Mutating a minibinder against a DUF4259 domain-containing protein

The target was a DUF4259 domain-containing protein from a Deltaproteobacteria bacterium.

Target sequence: MGAWGEGPFDNDRALDWLGDLASAPDLGFIREALALAVGDPDAPEYLDSADAAAAIAAAEIVAALQGYARFPLPDNAVKWLMDHCELPGGPLVPLAREAVTRVLTSSELQELWAESATYEAWKAETEGLLRRLVAP

Starting binder sequence: QSAREELRRLERTGDPQGVELIILLYNYFYEMVEAAGDLSPEEKERALDEFLAKLIRVYYRRHGLAAAQ

This is the structural model for those sequences.
């Protein structure tokens, strides 16, 4: 996966996911990415880096819907939020927190970052996201 | 009071991240409305005011309307 920074949109997968979000009329596409990362607790599967990156991007949109966006945001995220800012992100907050926690603790993305000199920067960014995911 | 007056108040007293999101989305919407060739100046101003009012309502819902009162 191509990445150029520690931020939630500093990688090719997150930007591709946003491109697909552009046509989403509701929270379904966001919910799907989060649910995939959380997985089935009765049949746990390995969370690969692409699905983890998409889940982080989805969680960032949830945080933005709740008023706690991380800046800067890509232009297409801004456009989607402009068109959908009234959608109720609150019900997704628990799922988003669960997905981000899984990415932080048991994902290929975490494993890859843990081998990097900038792991602590990525971890701090992702823990910041978890703190911004505030229930209504 | 007008949505613009309330935004100016929030710029002084509101949560900085929440206010930054309002400004970002409003500016994006402003450019879209300005590019629309089929709206009169009055229709453009109404659309901008209504959208800003919406953004402010969303802000208070998420940043504690009860705390602001």
């Amino acid at each position: 996966m191509g990445a150029w920074g520690e931020g939630p949109f500093d990688n090719d997968r997150a930007l591709d996911w946003l491109g697909d979000l552009a046509s989403a009329p509701d929270l379904g596409f966001i919910r799907e990415a989060l649910a995939l990362a959380v997985g089935d607790p009765d049949a746990p599967e390995y969370l690969d880096s692409a699905d983890a990156a998409a889940a982080i991007a989805a969680a960032e949109i949830v945080a933005a819907l709740q008023g706690y966006a991380r800046f800067p945001l890509p232009d297409n995220a801004v456009k989607w939020l402009m068109d959908h800012c009234e959608l109720p992100g609150g019900p997704l907050v628990p799922l988003a927190r669960e997905a981000v926690t899984r990415v932080l603790t048991s994902s290929e993305l975490q494993e890859l970052w843990a081998e990097s000199a900038t792991y602590e920067a990525w971890k701090a960014e992702t823990e910041g996201l978890l703190r911004r995911l505030v229930a209504p | 009071q007008s949505a613009r007056e309330e935004l100016r108040r929030l710029e002084r007293t509101g949560d900085p991240q929440g206010v930054e999101l309002i400004i970002l989305l409003y500016n994006y919407f402003y450019e879209m409305v300005e590019a629309a060739g089929d709206l009169s100046p009055e229709e453009k101003e109404r659309a901008l005011d209504e959208f800003l009012a919406k953004l402010i309502r969303v802000y208070y819902r998420r940043h504690g309307l009860a705390a602001a009162q």

All structures and effects on binding below were computed, not measured, and reflect how a predictive model judged each interface.

Step 1. For L25F/R61K, the model predicted greatly impaired binding. In the starting binder, L25 on helix 2 had rested against target V78, L81 and M82, and R61 on helix 3 had hydrogen-bonded to the backbone of target E86. The variant could not be placed reliably. Phenylalanine may have crowded the hydrophobic patch, or lysine may have replaced arginine's bond poorly. The starting design was kept.

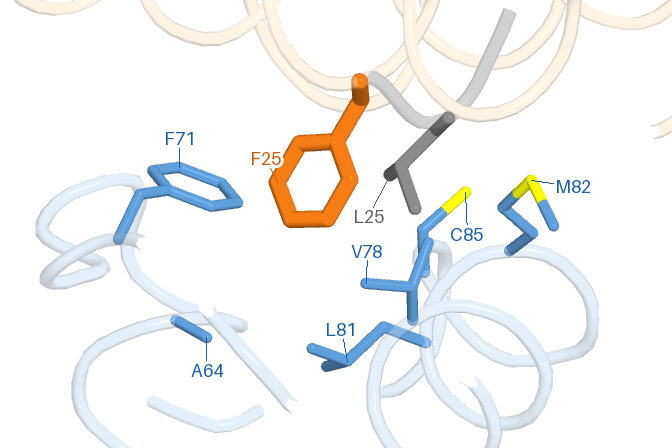
L25F near target V78, L81 and M82, with the old side chain gray, the new one orange and target residues blue. These views use one predicted model apiece and draw its polar contacts as dashes; only those that persist from model to model count as bonds in the text.

Step 2. The computed verdict on Q17E/R57N was strongly detrimental. Binder Q17 on helix 2 had only grazed target G67, Y68, A69, F71 and R132, while R57 on helix 3 had brushed target E86. No dependable binding arrangement emerged. Both mutations made the binder more negative, possibly a drawback near E86, but such faint contacts did not explain so large a loss. Both were dropped.

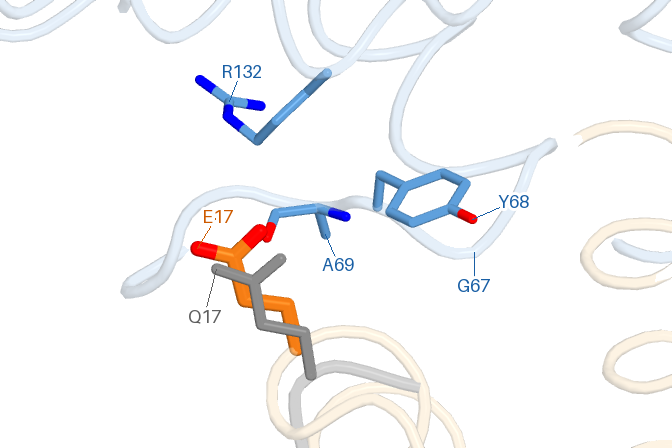
Q17E with target G67, Y68, A69 and R132.

Step 3. According to the model, G18P likely enhanced binding. The glycine, early in binder helix 2, had hardly reached target G67, whereas proline packed against both G67 and Y68 in a target loop. Binder D15 and Q17 also settled against Y68, and D15 hydrogen-bonded to it. Proline often suits a helix's first turn, and its ring probably added a compact contact surface while stiffening the backbone. This became the best design so far.

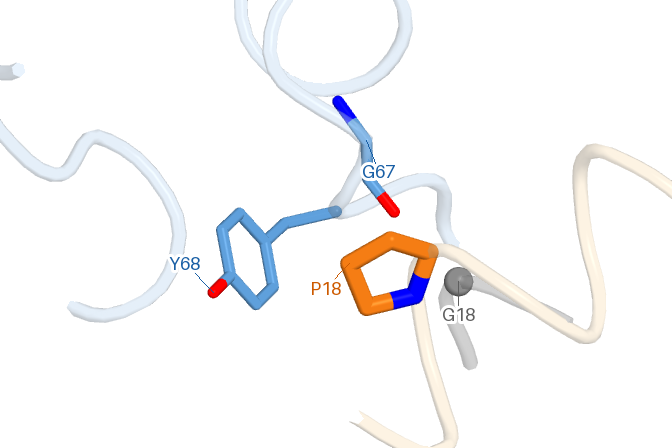
G18P beside target G67 and Y68.

Step 4. Y28L left the binder much weaker in the prediction. Y28 on binder helix 2 had lain across V78, K79 and M82 of a target helix, and with leucine the placement of the binder became uncertain. Leucine is hydrophobic but shorter and branched, so it may have lacked the reach to cover this surface. Tyrosine was retained.

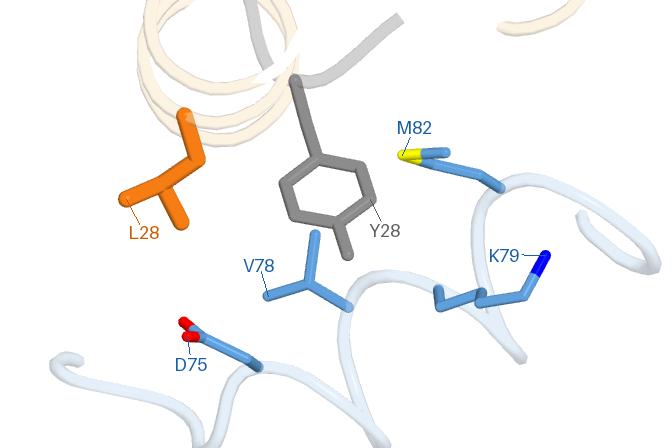
Y28L with target D75, V78, K79 and M82.

Step 5. The model's output for M32E was greatly improved binding. The methionine on binder helix 2 had touched target M82, while the glutamate formed a salt bridge with target K79. At this edge of the hydrophobic patch, an acid near the lysine apparently served better than another nonpolar group. M32E joined G18P in the best design so far.

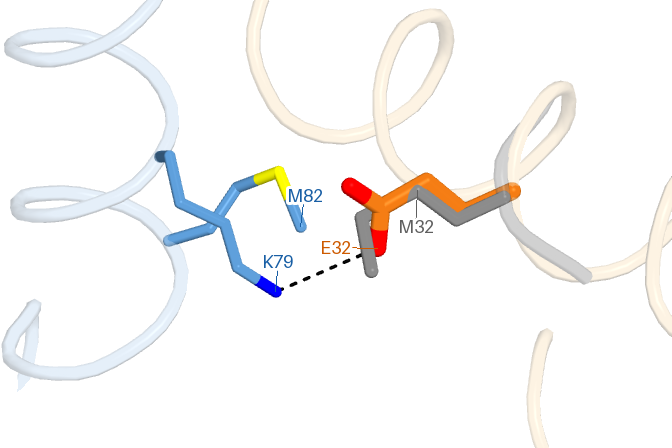
M32E near target K79 and M82.

Step 6. The P18I/K54F variant was predicted to be highly detrimental. Binder P18 had fitted against target G67 and Y68, and K54 on helix 3 had lain along target C85 and E86. The model found no convincing complex. Losing proline's rigidity or replacing a positive charge near E86 with a bulky ring could each have been responsible. Neither mutation was kept.

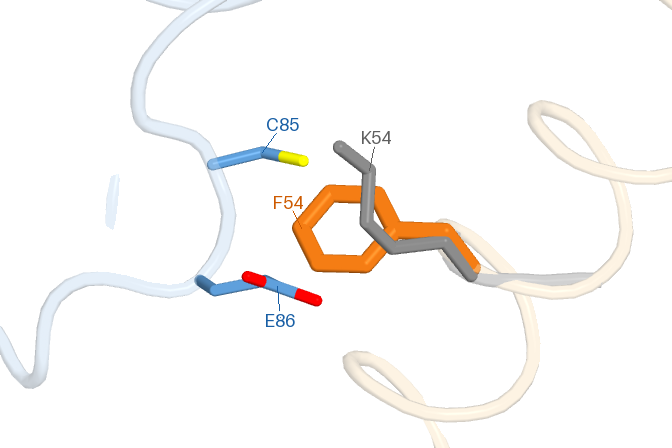
K54F near target C85 and E86, with the variant laid onto the earlier design's pose.

Step 7. From what the model said, P18T likely diminished binding sharply. Threonine exchanged proline's packing on target G67 and Y68 for a hydrogen bond to the G67 backbone. Binder R62 gained a backbone bond to target L87, but binder D15 and R61 lost their bonds to target Y68 and E86. The new polar contacts seemingly could not replace the fit that proline supported, so P18 stayed.

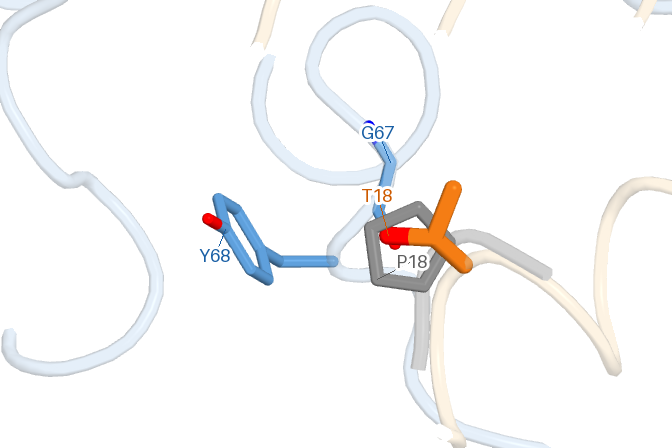
P18T beside target G67 and Y68.

Step 8. A66P left an about equally good binder, as modelled. This position, in the loop after binder helix 3, made no lasting contact with the target as either alanine or proline. Stiffening a tail outside the interface apparently offered nothing, and the mutation was not adopted.

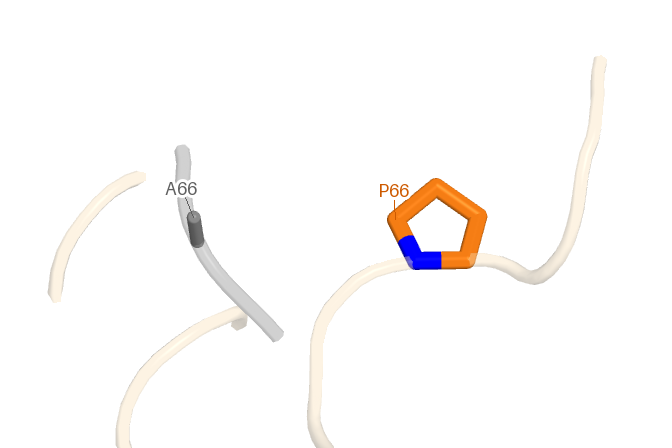
A66P, with the old binder laid onto the new pose and no target residue close enough to draw.

Step 9. For Q17N/F51I, the prediction was severely impaired binding. Binder Q17 had leaned on target Y68, and F51 on helix 3 on target M82. The variant had no well-defined position on the target. Both replacements were smaller and may have fallen short of their partners, and isoleucine also lacked the aromatic face that suits methionine. The pair was discarded without their effects being separated.

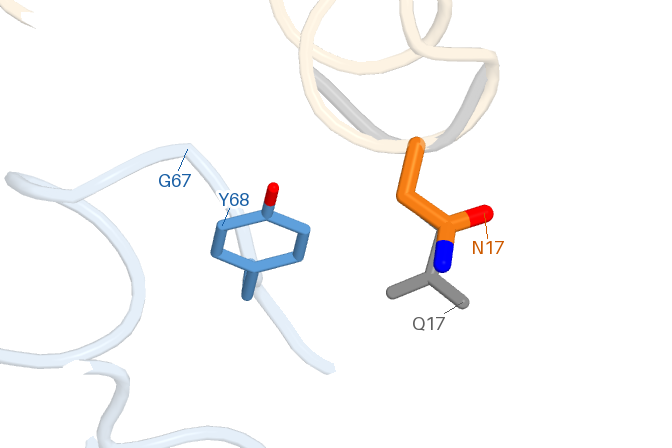
Q17N near target G67 and Y68, with the variant laid onto the earlier design's pose.

Step 10. The model judged D15I strongly detrimental. The aspartate, in the loop before binder helix 2, had both packed against target Y68 and hydrogen-bonded to it, whereas isoleucine made no stable target contact. Binder P18 also lost Y68, and R61 lost its bond to target E86, despite some new packing elsewhere. A polar side chain here probably helped hold the tyrosine against the binder. D15 was kept.

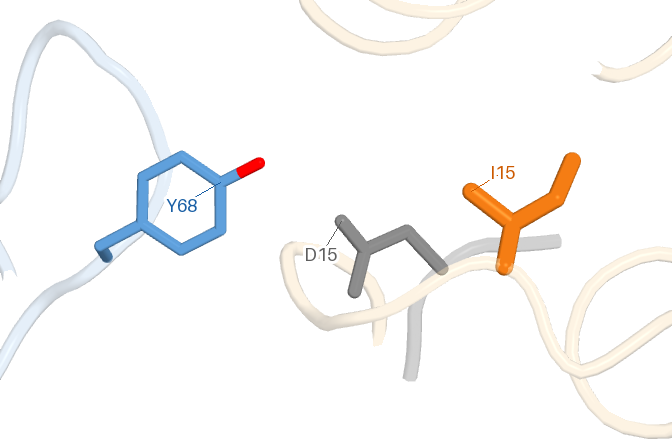
D15I and target Y68.

Step 11. By the model's account, L25I/Y28R likely had little effect on binding. Binder I25 reached target L81 as well as M82. Binder R28 preserved tyrosine's contacts with target V78 and M82, added K79 and formed a salt bridge with D75, consistent with a long side chain suiting this site. However, binder P18 came away from target G67 and Y68, so gains and losses may have cancelled. The best design so far was unchanged.

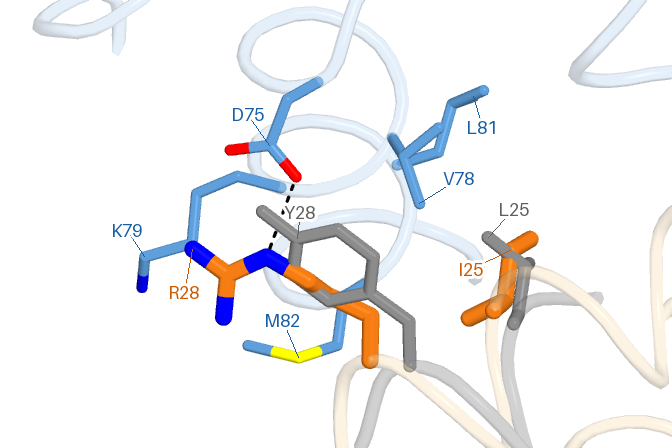
L25I/Y28R with target D75, V78, K79, L81 and M82.

Step 12. L21K/L55M made for a far weaker predicted binder. L21 on binder helix 2 had nestled among target A64, G67, A69 and F71, and L55 on helix 3 had touched target C85. No trustworthy complex was obtained. Burying a lysine's charge in that nonpolar hollow was a plausible cause, although L55M may have contributed. Both leucines remained.

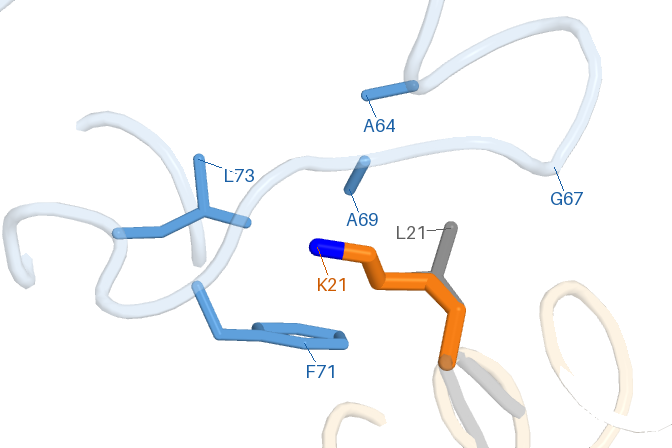
L21K among target A64, G67, A69 and F71, with the variant laid onto the earlier design's pose.

Step 13. The model returned essentially unaltered binding for E32D. The shorter aspartate lost the salt bridge to target K79 and only skimmed target M82. This suggested that the gain in step 5 owed less to that particular bridge than to having negative charge nearby, or to removing the binder's methionine. Glutamate was carried forward.

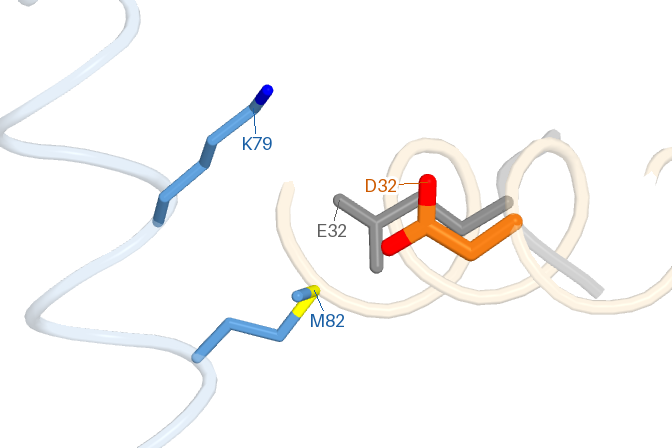
E32D near target K79 and M82.

Step 14. The predicted verdict on K54N was highly detrimental. Binder K54 had stretched along C85 and E86 in a target loop, but asparagine made only glancing contact with C85. Lysine's length, and perhaps its charge near the glutamate, appeared to matter, which also fitted the result with K54F in step 6. Lysine stayed.

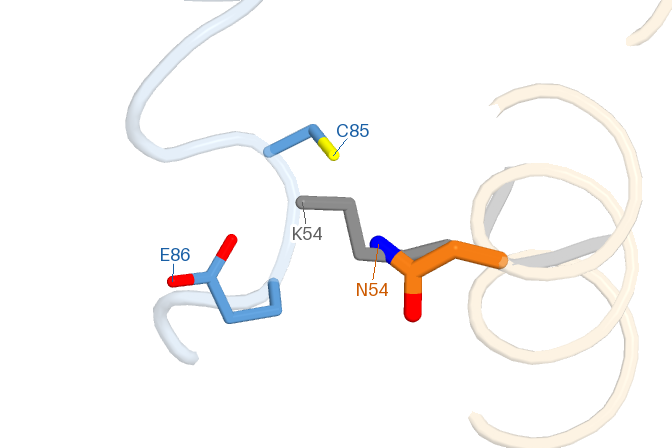
K54N beside target C85 and E86.

Step 15. The model indicated that P18Y likely reduced binding greatly. Tyrosine packed against target Q66 and G67 instead of G67 and Y68. Binder D15 and Q17 stopped packing on Y68, and L21 lost target A64, with gains elsewhere failing to compensate. As with threonine, the replacement seemed unable to support the arrangement around proline, and it was dropped.

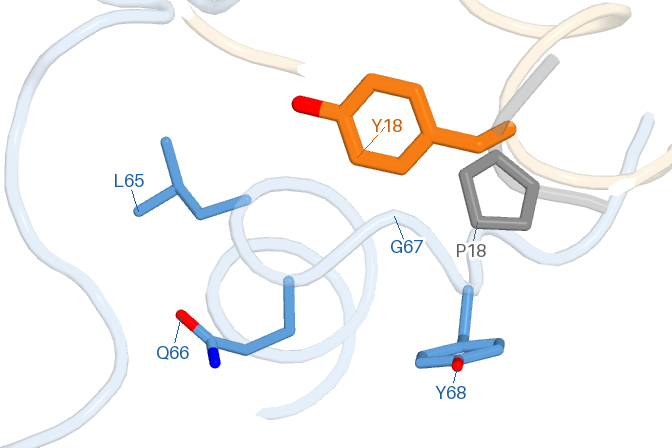
P18Y with target L65, Q66, G67 and Y68.

Step 16. L24E left the binder weaker by the model's estimate. Both residues, on binder helix 2, contacted target F71. Binder R62 and H63 gained hydrogen bonds to the target backbone, while binder L21 lost target A69 and R62 lost its packing on Q66. A carboxylate was probably a poorer neighbor for the aromatic ring than a hydrocarbon side chain. The mutation was not kept.

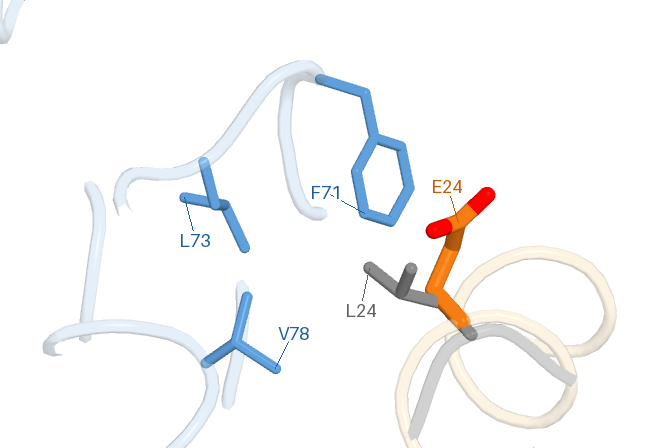
L24E near target F71, L73 and V78.

Step 17. For L24V/Y28M, the model predicted improved binding. Binder V24 kept the contact with target F71 and added V78. Binder M28 lay across target D75, V78, K79 and M82, where tyrosine had been touching only V78 and M82. Unbranched, flexible methionine may have followed the target helix in a way that leucine could not in step 4, though neither mutation was tested alone. Both entered the best design so far.

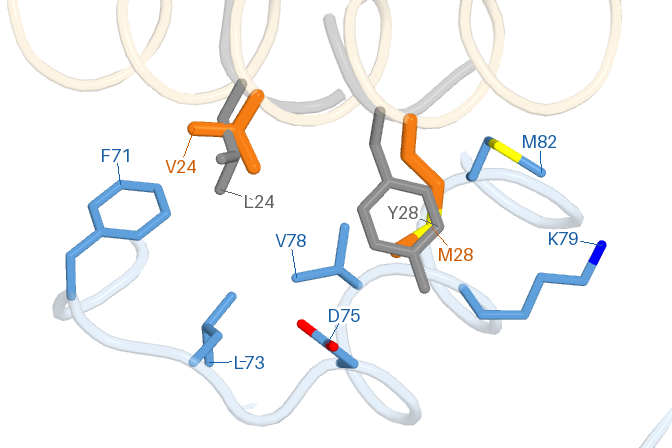
L24V/Y28M with target F71, D75, V78, K79 and M82.

Step 18. The E6L variant was computed to be strongly detrimental. Neither residue at this position on binder helix 1 made sustained contact with the target. Even so, binder D15 lost its packing on target Y68, and P18 lost both G67 and Y68, while binder Y59 gained G67. Any effect was presumably indirect, and the contacts did not reveal its cause. E6 was retained.

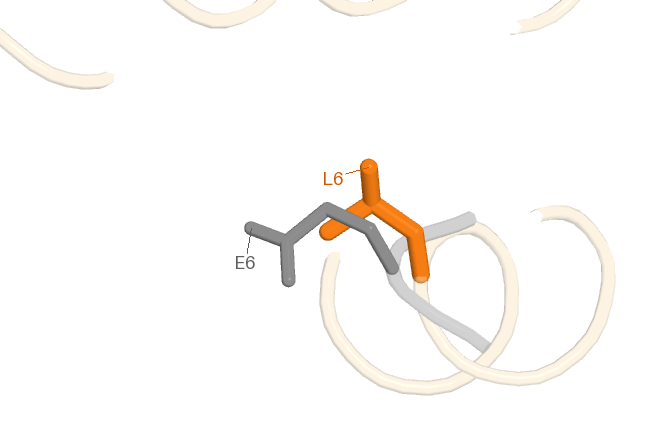
E6L, with no target residue close enough to draw.

Step 19. From what the model said, E34M likely diminished binding. This position on binder helix 2 stayed clear of the target before and after. Binder Q17 and Y59 gained contacts, but K54 lost target C85 and R61 lost its bond to the E86 backbone. Why a residue outside the interface caused these shifts was unclear, and the mutation was set aside.

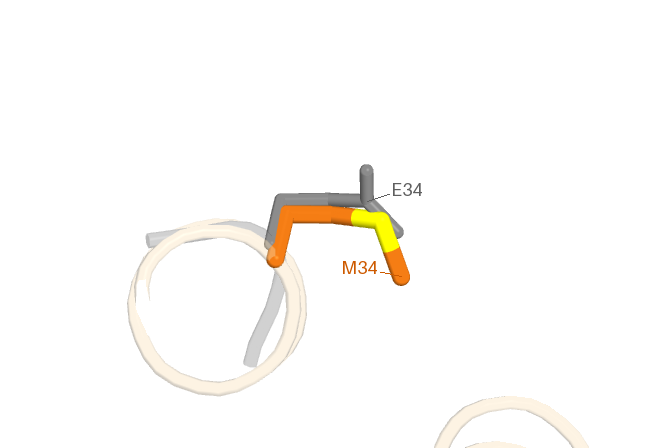
E34M, with no target residue near enough to be shown.

The best design overall came from step 17 and carried G18P/L24V/Y28M/M32E. It was predicted to bind far better than the starting design, with a confidently modelled interface.

Final binder sequence: QSAREELRRLERTGDPQPVELIIVLYNMFYEEVEAAGDLSPEEKERALDEFLAKLIRVYYRRHGLAAAQ

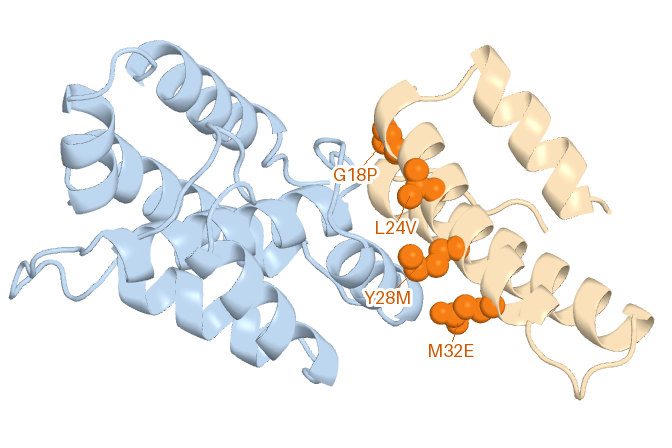
The final complex, with the target pale blue, the binder pale orange and side chains that differ from the start as orange spheres.

The predictions favored a nonpolar face on binder helix 2: L21 among target A64, G67, A69 and F71, V24 against F71 and V78, and L25 against V78, L81 and M82, with binder F29 and F51 also meeting M82. Position 28 appeared to need reach, with methionine in the best design and tyrosine or arginine also accommodated. At position 32, near target K79, either acid was preferred to methionine.

Around this core, the predictions favored a compact, rigid proline at binder position 18 against target G67 and Y68, with D15 hydrogen-bonding to Y68 and Q17 packed beside it. On helix 3, they favored a long, positive lysine at position 54 along target C85 and E86. Binder L55 and V58 packed on that same loop, and R61 and R62 bonded to the backbones of target E86 and L65.

The predictions disfavored replacing binder P18, isoleucine at 15, an acid at 24, leucine at 28, asparagine at 54, and hydrophobic replacements for E6 or E34, even though those two lay outside the interface. Lysine at 21, phenylalanine at 25 and isoleucine at 51 also looked unfavorable, but each was seen only alongside another mutation.